# Shaping a minibinder for RaiA, substitution by substitution

Our target is the ribosome-associated translation inhibitor RaiA from Spirochaetia, or possibly one domain of it: MNIEIRGVHHEVGEKEKDLINKKLGRLSFAEDGIVDLHFIIMKEKSGFKVESTVHFRWGHQFFLHADDHDVTKAIDLLFDKLEVAITKEKEKIKEHKGGVSPDKV

We start from this 77-residue minibinder: DEELSERRALPLLFYLDSLARRVKKEGLTKEDVERDPSYRNLGKIIRQVRANFEKIPEEHREEAEAAISFFEAFLNQ

Backbone model:
Amino acid sequence: MNIEIRGVHHEVGEKEKDLINKKLGRLSFAEDGIVDLHFIIMKEKSGFKVESTVHFRWGHQFFLHADDHDVTKAIDLLFDKLEVAITKEKEKIKEHKGGVSPDKV
Amino acid sequence: DEELSERRALPLLFYLDSLARRVKKEGLTKEDVERDPSYRNLGKIIRQVRANFEKIPEEHREEAEAAISFFEAFLNQ
């Protein structure tokens, strides 16, 4: 899993990098399926926008974002969204295996 | 909206830039990239960044041109 963290109109500090890296553990259940996990931290007029792009081994991709006046809270919100979205994507893949036992067998 | 298109183009550009650096660093071949399902949308991503080039902030346009040029050359070997 390849991690990239970029700032737009904002220099990403060590605390922000450390927070993201610590929260990666929440996504460990999907580590085998994620090839690229990218983050953009964007300073706006009255807060921060954080974005994430997830690229899966099977070619699908997600774009998610969260906003808050506090960059730490924006990152927390982003990881809440990531965990939910990635969990649902993995559940869809497991359901891909259909049953083969008809009633008359 | 143009603003929404600009935002979508920038994440795709950063993905292309990151992938270009990885290809160079790891010595990935054209065959490695074509064989891997995770890169199935690479051609589409290149086309989307190119189609939205004028909406990329000026400070990132040189980076966008370099990434596009790299992958066009890389895939046409």

The site lies mostly on the target's strands, where nonpolar V8, I40, M42 and F63 sit among charged and polar residues such as E4, R6, D36, H38, K49 and E51. The binder lays helix 1 across this surface, while a loop and helix 3 meet target R57 and G59. Every structure and outcome here comes from prediction, with no binding measured. Each design is made from the running best and compared with it.

## R to S at position 7, S to I at position 18

We begin in helix 1, where binder R7 sits near the like charge of target K49 and binder S18 hydrogen-bonds to target E4. With serine and isoleucine in their places, the design comes out behind in the prediction.

The pose shifts. S7 finds no lasting partner, I18 rests against target E4 and H38, and binder R22 leaves target N2. Trading a hydrogen bond for a greasy group in polar surroundings may be the cost, though either substitution could be responsible. We keep the starting design.

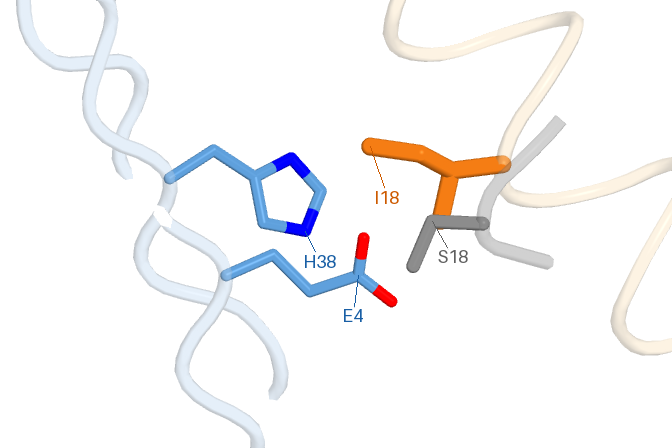
S to I at position 18 beside target E4 and H38, with the old side chain gray, the new one orange and target residues blue. Here and below, any dashes link polar atoms that lie close in one sampled model; the text counts only contacts that most of the models share.

## Y to R at position 15, N to P at position 41

Binder Y15, in helix 1, lies against target D36, H38 and H55. Binder N41, in helix 3, hydrogen-bonds to the backbone of target G59. Replacing both is predicted to diminish binding severely.

The model cannot place this binder reliably, so we have no new contacts to read. Arginine lacks tyrosine's ring, and proline both removes the hydrogen-bonding side chain and tends to disrupt helices. Either could be enough, and neither is kept.

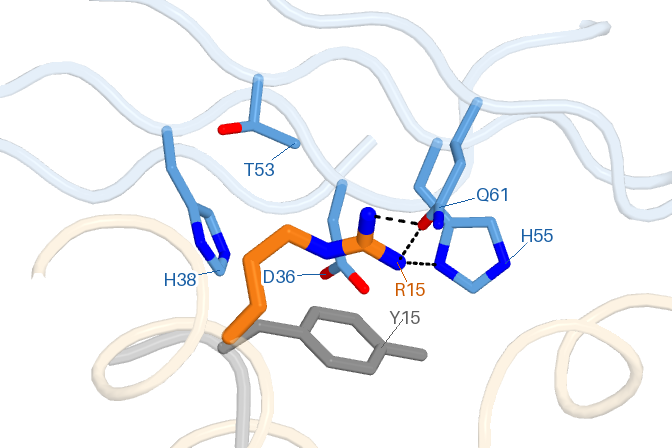
Y to R at position 15, with target D36, H38, T53, H55 and Q61.

## R to S at position 7, P to S at position 11

Here two helix 1 residues become serine: R7, the neighbor of target K49, and P11, which leans on target I40 and F63. The pair outperforms the starting design in silico and becomes the running best.

S7 now hydrogen-bonds to target K49, and S11 to target E51 while still touching F63. Nearby, binder E6 gains target H9 and M42, and binder R8 gains a backbone hydrogen bond with E51, although R22 loses target N2. Relieving charge repulsion and removing a helical proline plausibly let this stretch settle. Since S7 also appeared in our first design, its value may depend on its company.

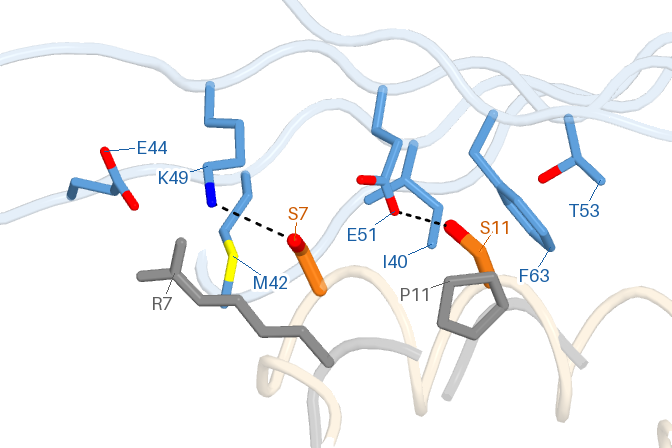
R to S at position 7 and P to S at position 11, with target I40, M42, K49, E51 and F63 among the residues drawn.

## R to F at position 8, I to L at position 45

Binder R8, in helix 1, holds target E51 through a salt bridge and a backbone hydrogen bond, and also contacts F63. Binder I45, in helix 3, only grazes target Q61. The substituted design is expected to be a much weaker binder.

F8 keeps target F63 but loses both links to E51, while L45 still just grazes Q61. Binder S18 loses its hydrogen bond to target E4, and binder E3 approaches the like charge of target E44. The missing salt bridge is a likely contributor, though it is not tested alone. Both substitutions are dropped.

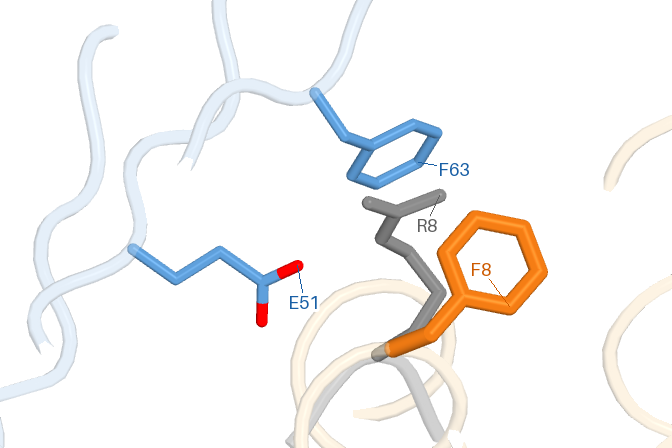
R to F at position 8, with target E51 and F63.

## I to T at position 45

Now only binder I45 changes, the helix 3 residue that brushes target Q61. Threonine is superior by the score, and we carry it forward.

T45 has no persistent contact with the target, and binder F14 loses target V8. The contacts do not explain this gain.

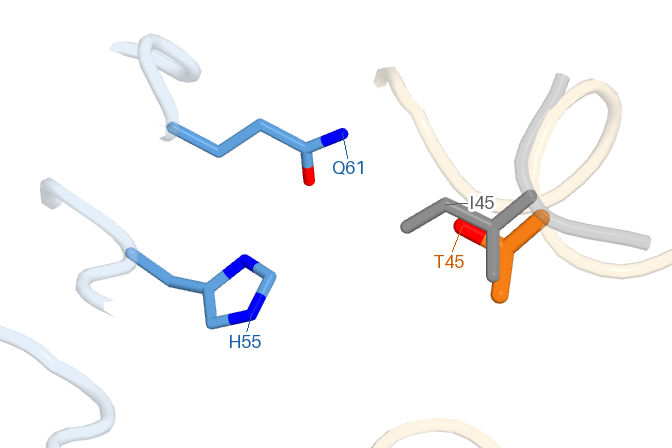
I to T at position 45, with target H55 and Q61.

## H to Y at position 60

Binder H60, in helix 4, has no regular partner on the target. With tyrosine there, the prediction is essentially level, and the running best keeps histidine.

Y60 skims target R6, G7 and V8, and binder S7 picks up target M42. Such glancing contact probably buries too little surface to matter.

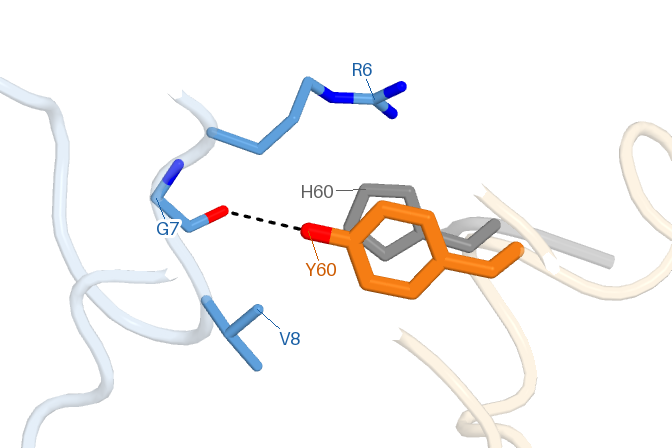
H to Y at position 60, with target R6, G7 and V8.

## R to Q at position 8, P to E at position 57

Binder R8 pairs with target E51 and touches F63, while P57, in a binder loop, is just within reach of target H9. Glutamine and glutamate at these positions underperform in silico.

Q8 preserves the backbone hydrogen bond and the F63 contact, but being neutral it cannot form the salt bridge. E57 hydrogen-bonds to target H9, while binder E6 loses H9 and M42, and binder Y15 loses a hydrogen bond to target H55. The lost charge pair or the displacement of E6 could account for the result. We keep neither substitution.

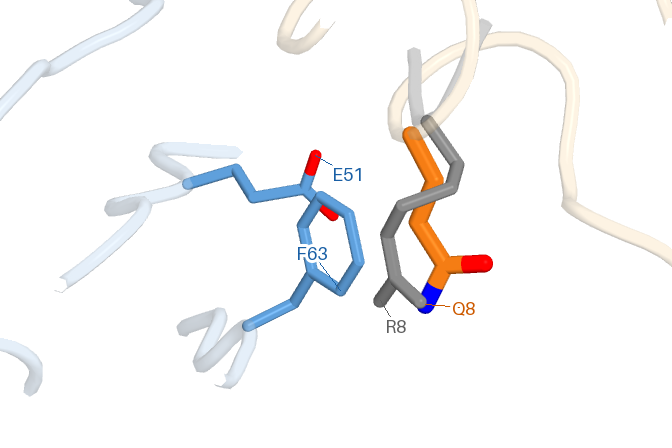
R to Q at position 8, with target E51 and F63.

## L to S at position 10, E to M at position 59

Binder L10, in helix 1, sits against target V8, and E59, in helix 4, makes marginal contact with target H9. Together, these substitutions are predicted to boost binding, so both join the running best.

S10 only brushes target V8 and I40, and M59 has no stable target contact. Around them, binder S7 exchanges target K49 for E51 and M42, and binder F14 regains V8, while R8 loses its backbone hydrogen bond and S11 loses target F63. A smaller residue at 10 may let the helix reseat, but we cannot divide the credit.

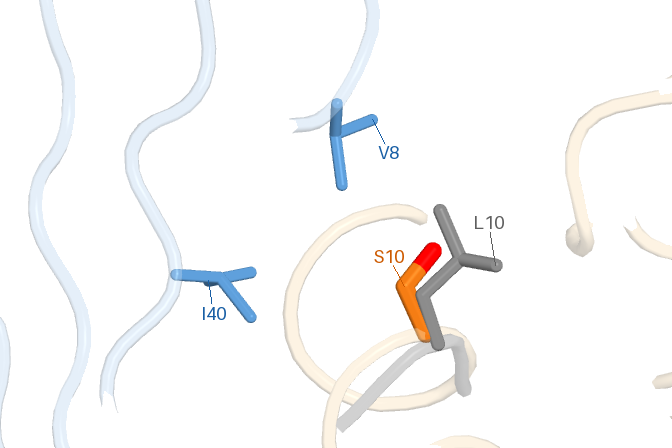
L to S at position 10, with target V8 and I40.

## F to L at position 14

Binder F14, in helix 1, covers target R6, V8 and I40. Leucine comes out ahead in the prediction and is carried forward.

L14 contacts target E4, R6, H38 and I40. Binder R8 recovers its backbone hydrogen bond with target E51, and S10 settles against I40, although Y15 loses target D36 and P57 loses H9. This substitution stands alone, so the gain is its own. The likely reason is shape: leucine stays hydrophobic but may fit between the target's side chains more easily than a rigid ring.

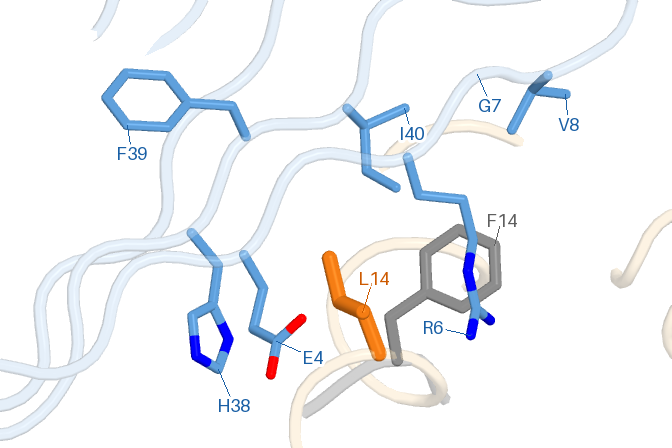
F to L at position 14, with target E4, R6, G7, V8, H38, F39 and I40.

## S to D at position 7

Binder S7 now touches target M42 and hydrogen-bonds to E51. Aspartate is far inferior by the score, and serine stays.

No trustworthy complex emerges. Target K49 might seem to invite an acid, but target E44 and E51 are also close, so repulsion is a reasonable inference. With both acids and a base nearby, this spot may suit a neutral residue best.

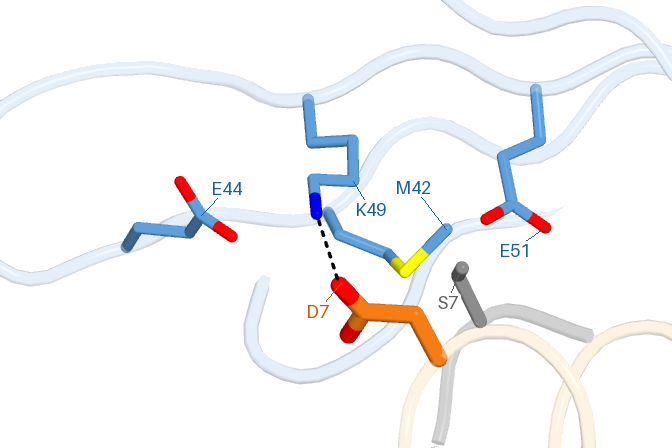
S to D at position 7, with target M42, E44, K49 and E51.

## S to G at position 7, R to L at position 21

This design replaces S7, the partner of target M42 and E51, along with binder R21, which sits further along helix 1, salt-bridged to target E4 and near the like charge of R6. We get what is expected to be a weaker binder.

G7 makes only faint contact with target I40, M42 and E51, L21 no longer engages the target, and binder R8 loses its salt bridge. Each substitution removes a polar link, and glycine may also loosen the helix. The running best is unchanged.

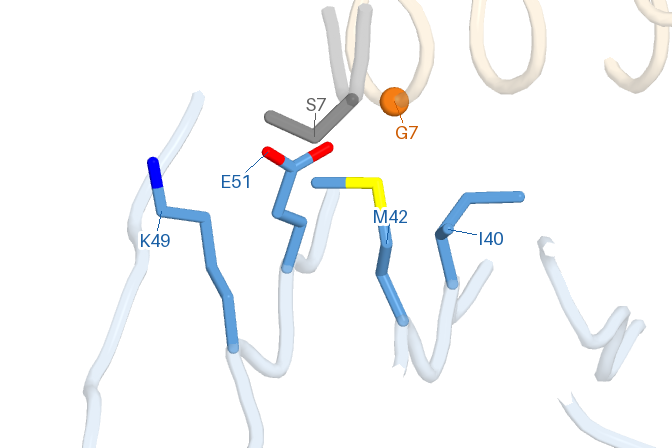
S to G at position 7, with target I40, M42, K49 and E51.

## L to G at position 13

Binder L13, in helix 1, scarcely reaches target R6. Glycine neither gains nor loses appreciably in silico, so leucine remains.

G13 makes no regular target contact. Binder R8 and S11 trade hydrogen bonds with target E51 for bonds with T53, and S10 loses I40. Position 13 seems peripheral, and the new bonds may offset the old.

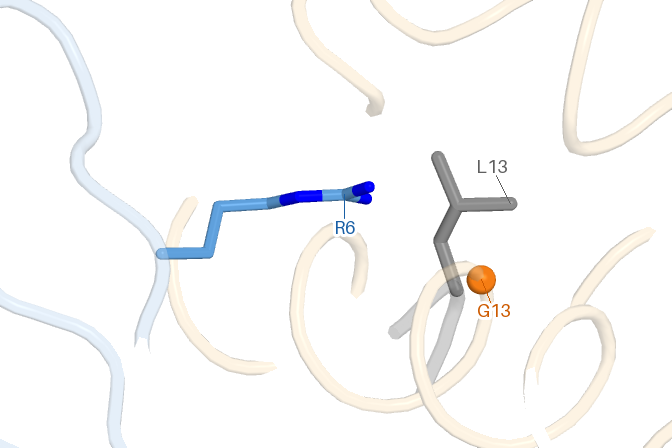
L to G at position 13, with target R6.

## R to P at position 8, S to I at position 11

Binder R8 and S11, a helical turn apart, both engage target E51 and F63. Proline and isoleucine put the design far behind in the prediction, and it is set aside.

The binder's placement is too uncertain to interpret. Neither new side chain can hydrogen-bond to target E51, and proline also lacks a backbone NH, so this end of the helix probably loses its polar anchoring.

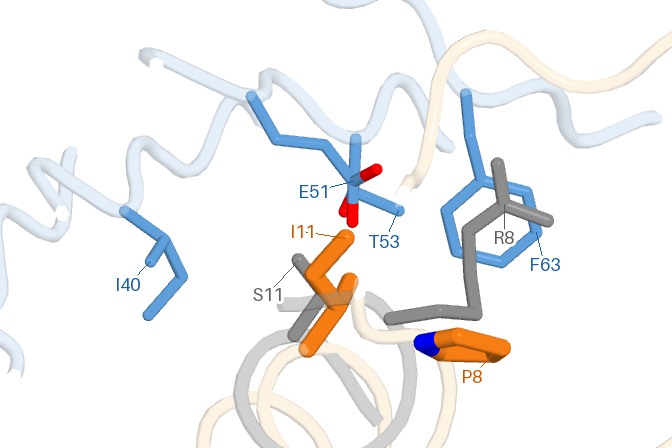
R to P at position 8 and S to I at position 11, laid onto the earlier design's pose, with target I40, E51, T53 and F63.

## E to G at position 54

Binder E54, in helix 3, has no sustained contact with the target. Predicted binding is about the same with glycine, and we keep glutamate.

G54 likewise stays clear of the target, which fits a position outside the interface.

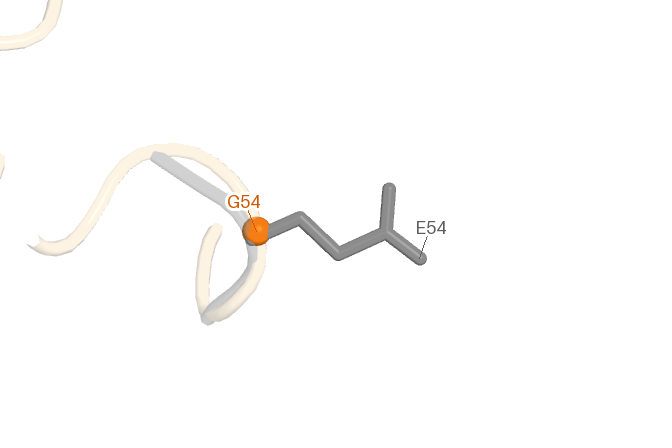
E to G at position 54, with no target residue close enough to be drawn.

## R to F at position 8, S to M at position 38

Along with R8, the partner of target E51 and F63, we replace binder S38, a loop residue that touches target R57 and shares a backbone-to-backbone hydrogen bond with it. This combination underperforms by a wide margin in silico and is dropped.

M38 keeps those contacts and adds target V35. F8 retains F63 and the backbone hydrogen bond, but the salt bridge goes, binder S11 and L12 both lose target F63, and E6 loses M42. Both designs containing F8 fare very poorly, which casts suspicion on it without isolating it.

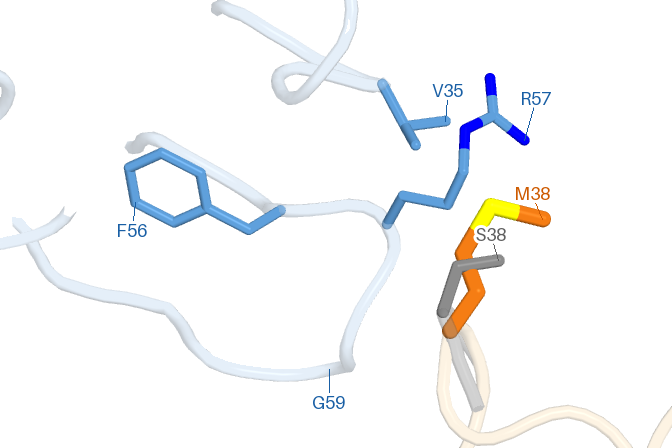
S to M at position 38, with target V35, F56, R57 and G59.

## R to S at position 8, R to H at position 40

Two binder arginines change: R8, beside target E51 and F63, and R40 in helix 3, which lies against target G59 and hydrogen-bonds to its backbone. The prediction is for diminished binding, so both arginines stay.

S8 hydrogen-bonds to target E51 but offers neither a salt bridge nor contact with F63. H40 hardly reaches G59, and binder L14 loses target I40. Arginine's reach and charge may matter at either position.

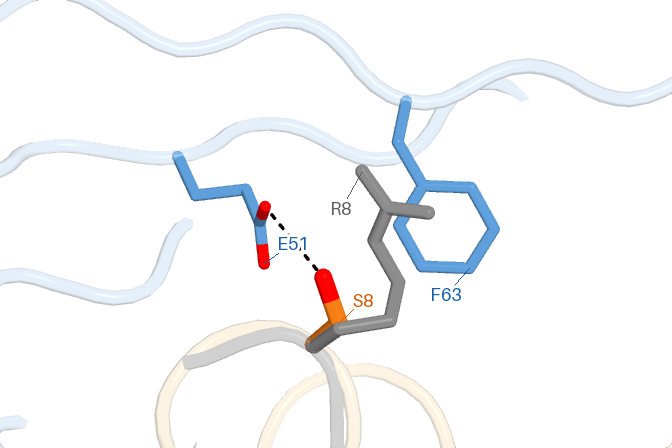
R to S at position 8, with target E51 and F63.

## S to A at position 10, S to R at position 18

In helix 1, binder S10 contacts target I40, while S18 hydrogen-bonds to target N2 and touches E4. With alanine and arginine, the design is markedly inferior by the score, and we keep both serines.

A10 only skims target V8 and I40. R18 spreads over target N2, E4, D36 and H38 and forms a salt bridge with D36. Meanwhile, binder R8 and S11 shift hydrogen bonds from target E51 to T53, and S11 loses F63. A similar shift was harmless with G13, so the contacts do not clearly explain the drop. Bulk at 18 is one suspect, since isoleucine there also belonged to a poorer design.

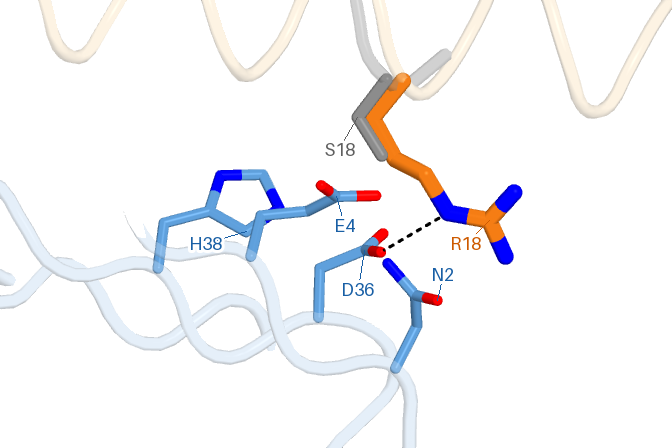
S to R at position 18, with target N2, E4, D36 and H38.

## What RaiA wants from a binder

The overall best is the design that introduced L14, and this is its sequence: DEELSESRASSLLLYLDSLARRVKKEGLTKEDVERDPSYRNLGKTIRQVRANFEKIPEMHREEAEAAISFFEAFLNQ

It carries S7, S10, S11, L14, T45 and M59. It comes out far ahead of the start in the prediction, with a confidently modelled interface.

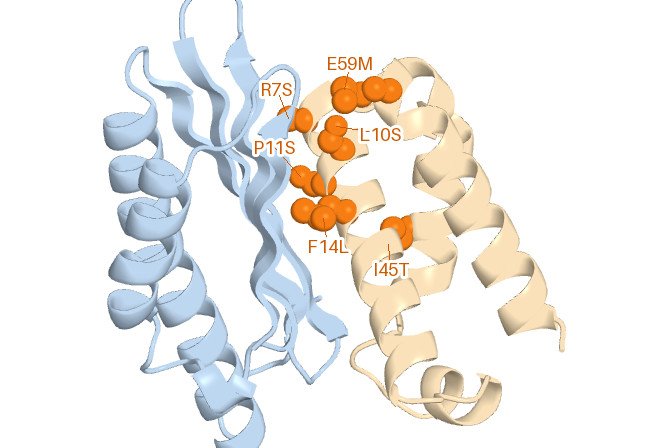
The final complex, with the target pale blue, the binder pale orange and the side chains that differ from the start as orange spheres.

The predictions favor an interface carried by helix 1, with small polar side chains at binder positions 7, 10 and 11. Serines 7 and 11 hydrogen-bond to target E51, and serine 10 sits against I40. Arginine appears best at 8, where it pairs with E51 and joins binder L12 against target F63. Every design replacing it falls behind, though always with a second substitution.

Further along, the predictions favor leucine over phenylalanine at 14, and the best design keeps Y15 against target H38 and H55 and a small serine at 18. Salt bridges flank this patch: binder D17 and E63 with target R6, R21 with target E4, and R22 with target D36. Binder S38, R40 and N41 form a second foothold on the target backbone at R57 and G59. Threonine is favored over isoleucine at 45 for no evident reason, while the substitutions at 13, 54 and 60 matter little.

The clearest thing to avoid is aspartate at 7. Paired substitutions also argue, less directly, against bulk at 18, proline in the contacting helices, and giving up the polar links to target E51, E4 and G59. Throughout, the predictions favor side chains that fit compactly and suit the local charge over those that simply touch more of the target.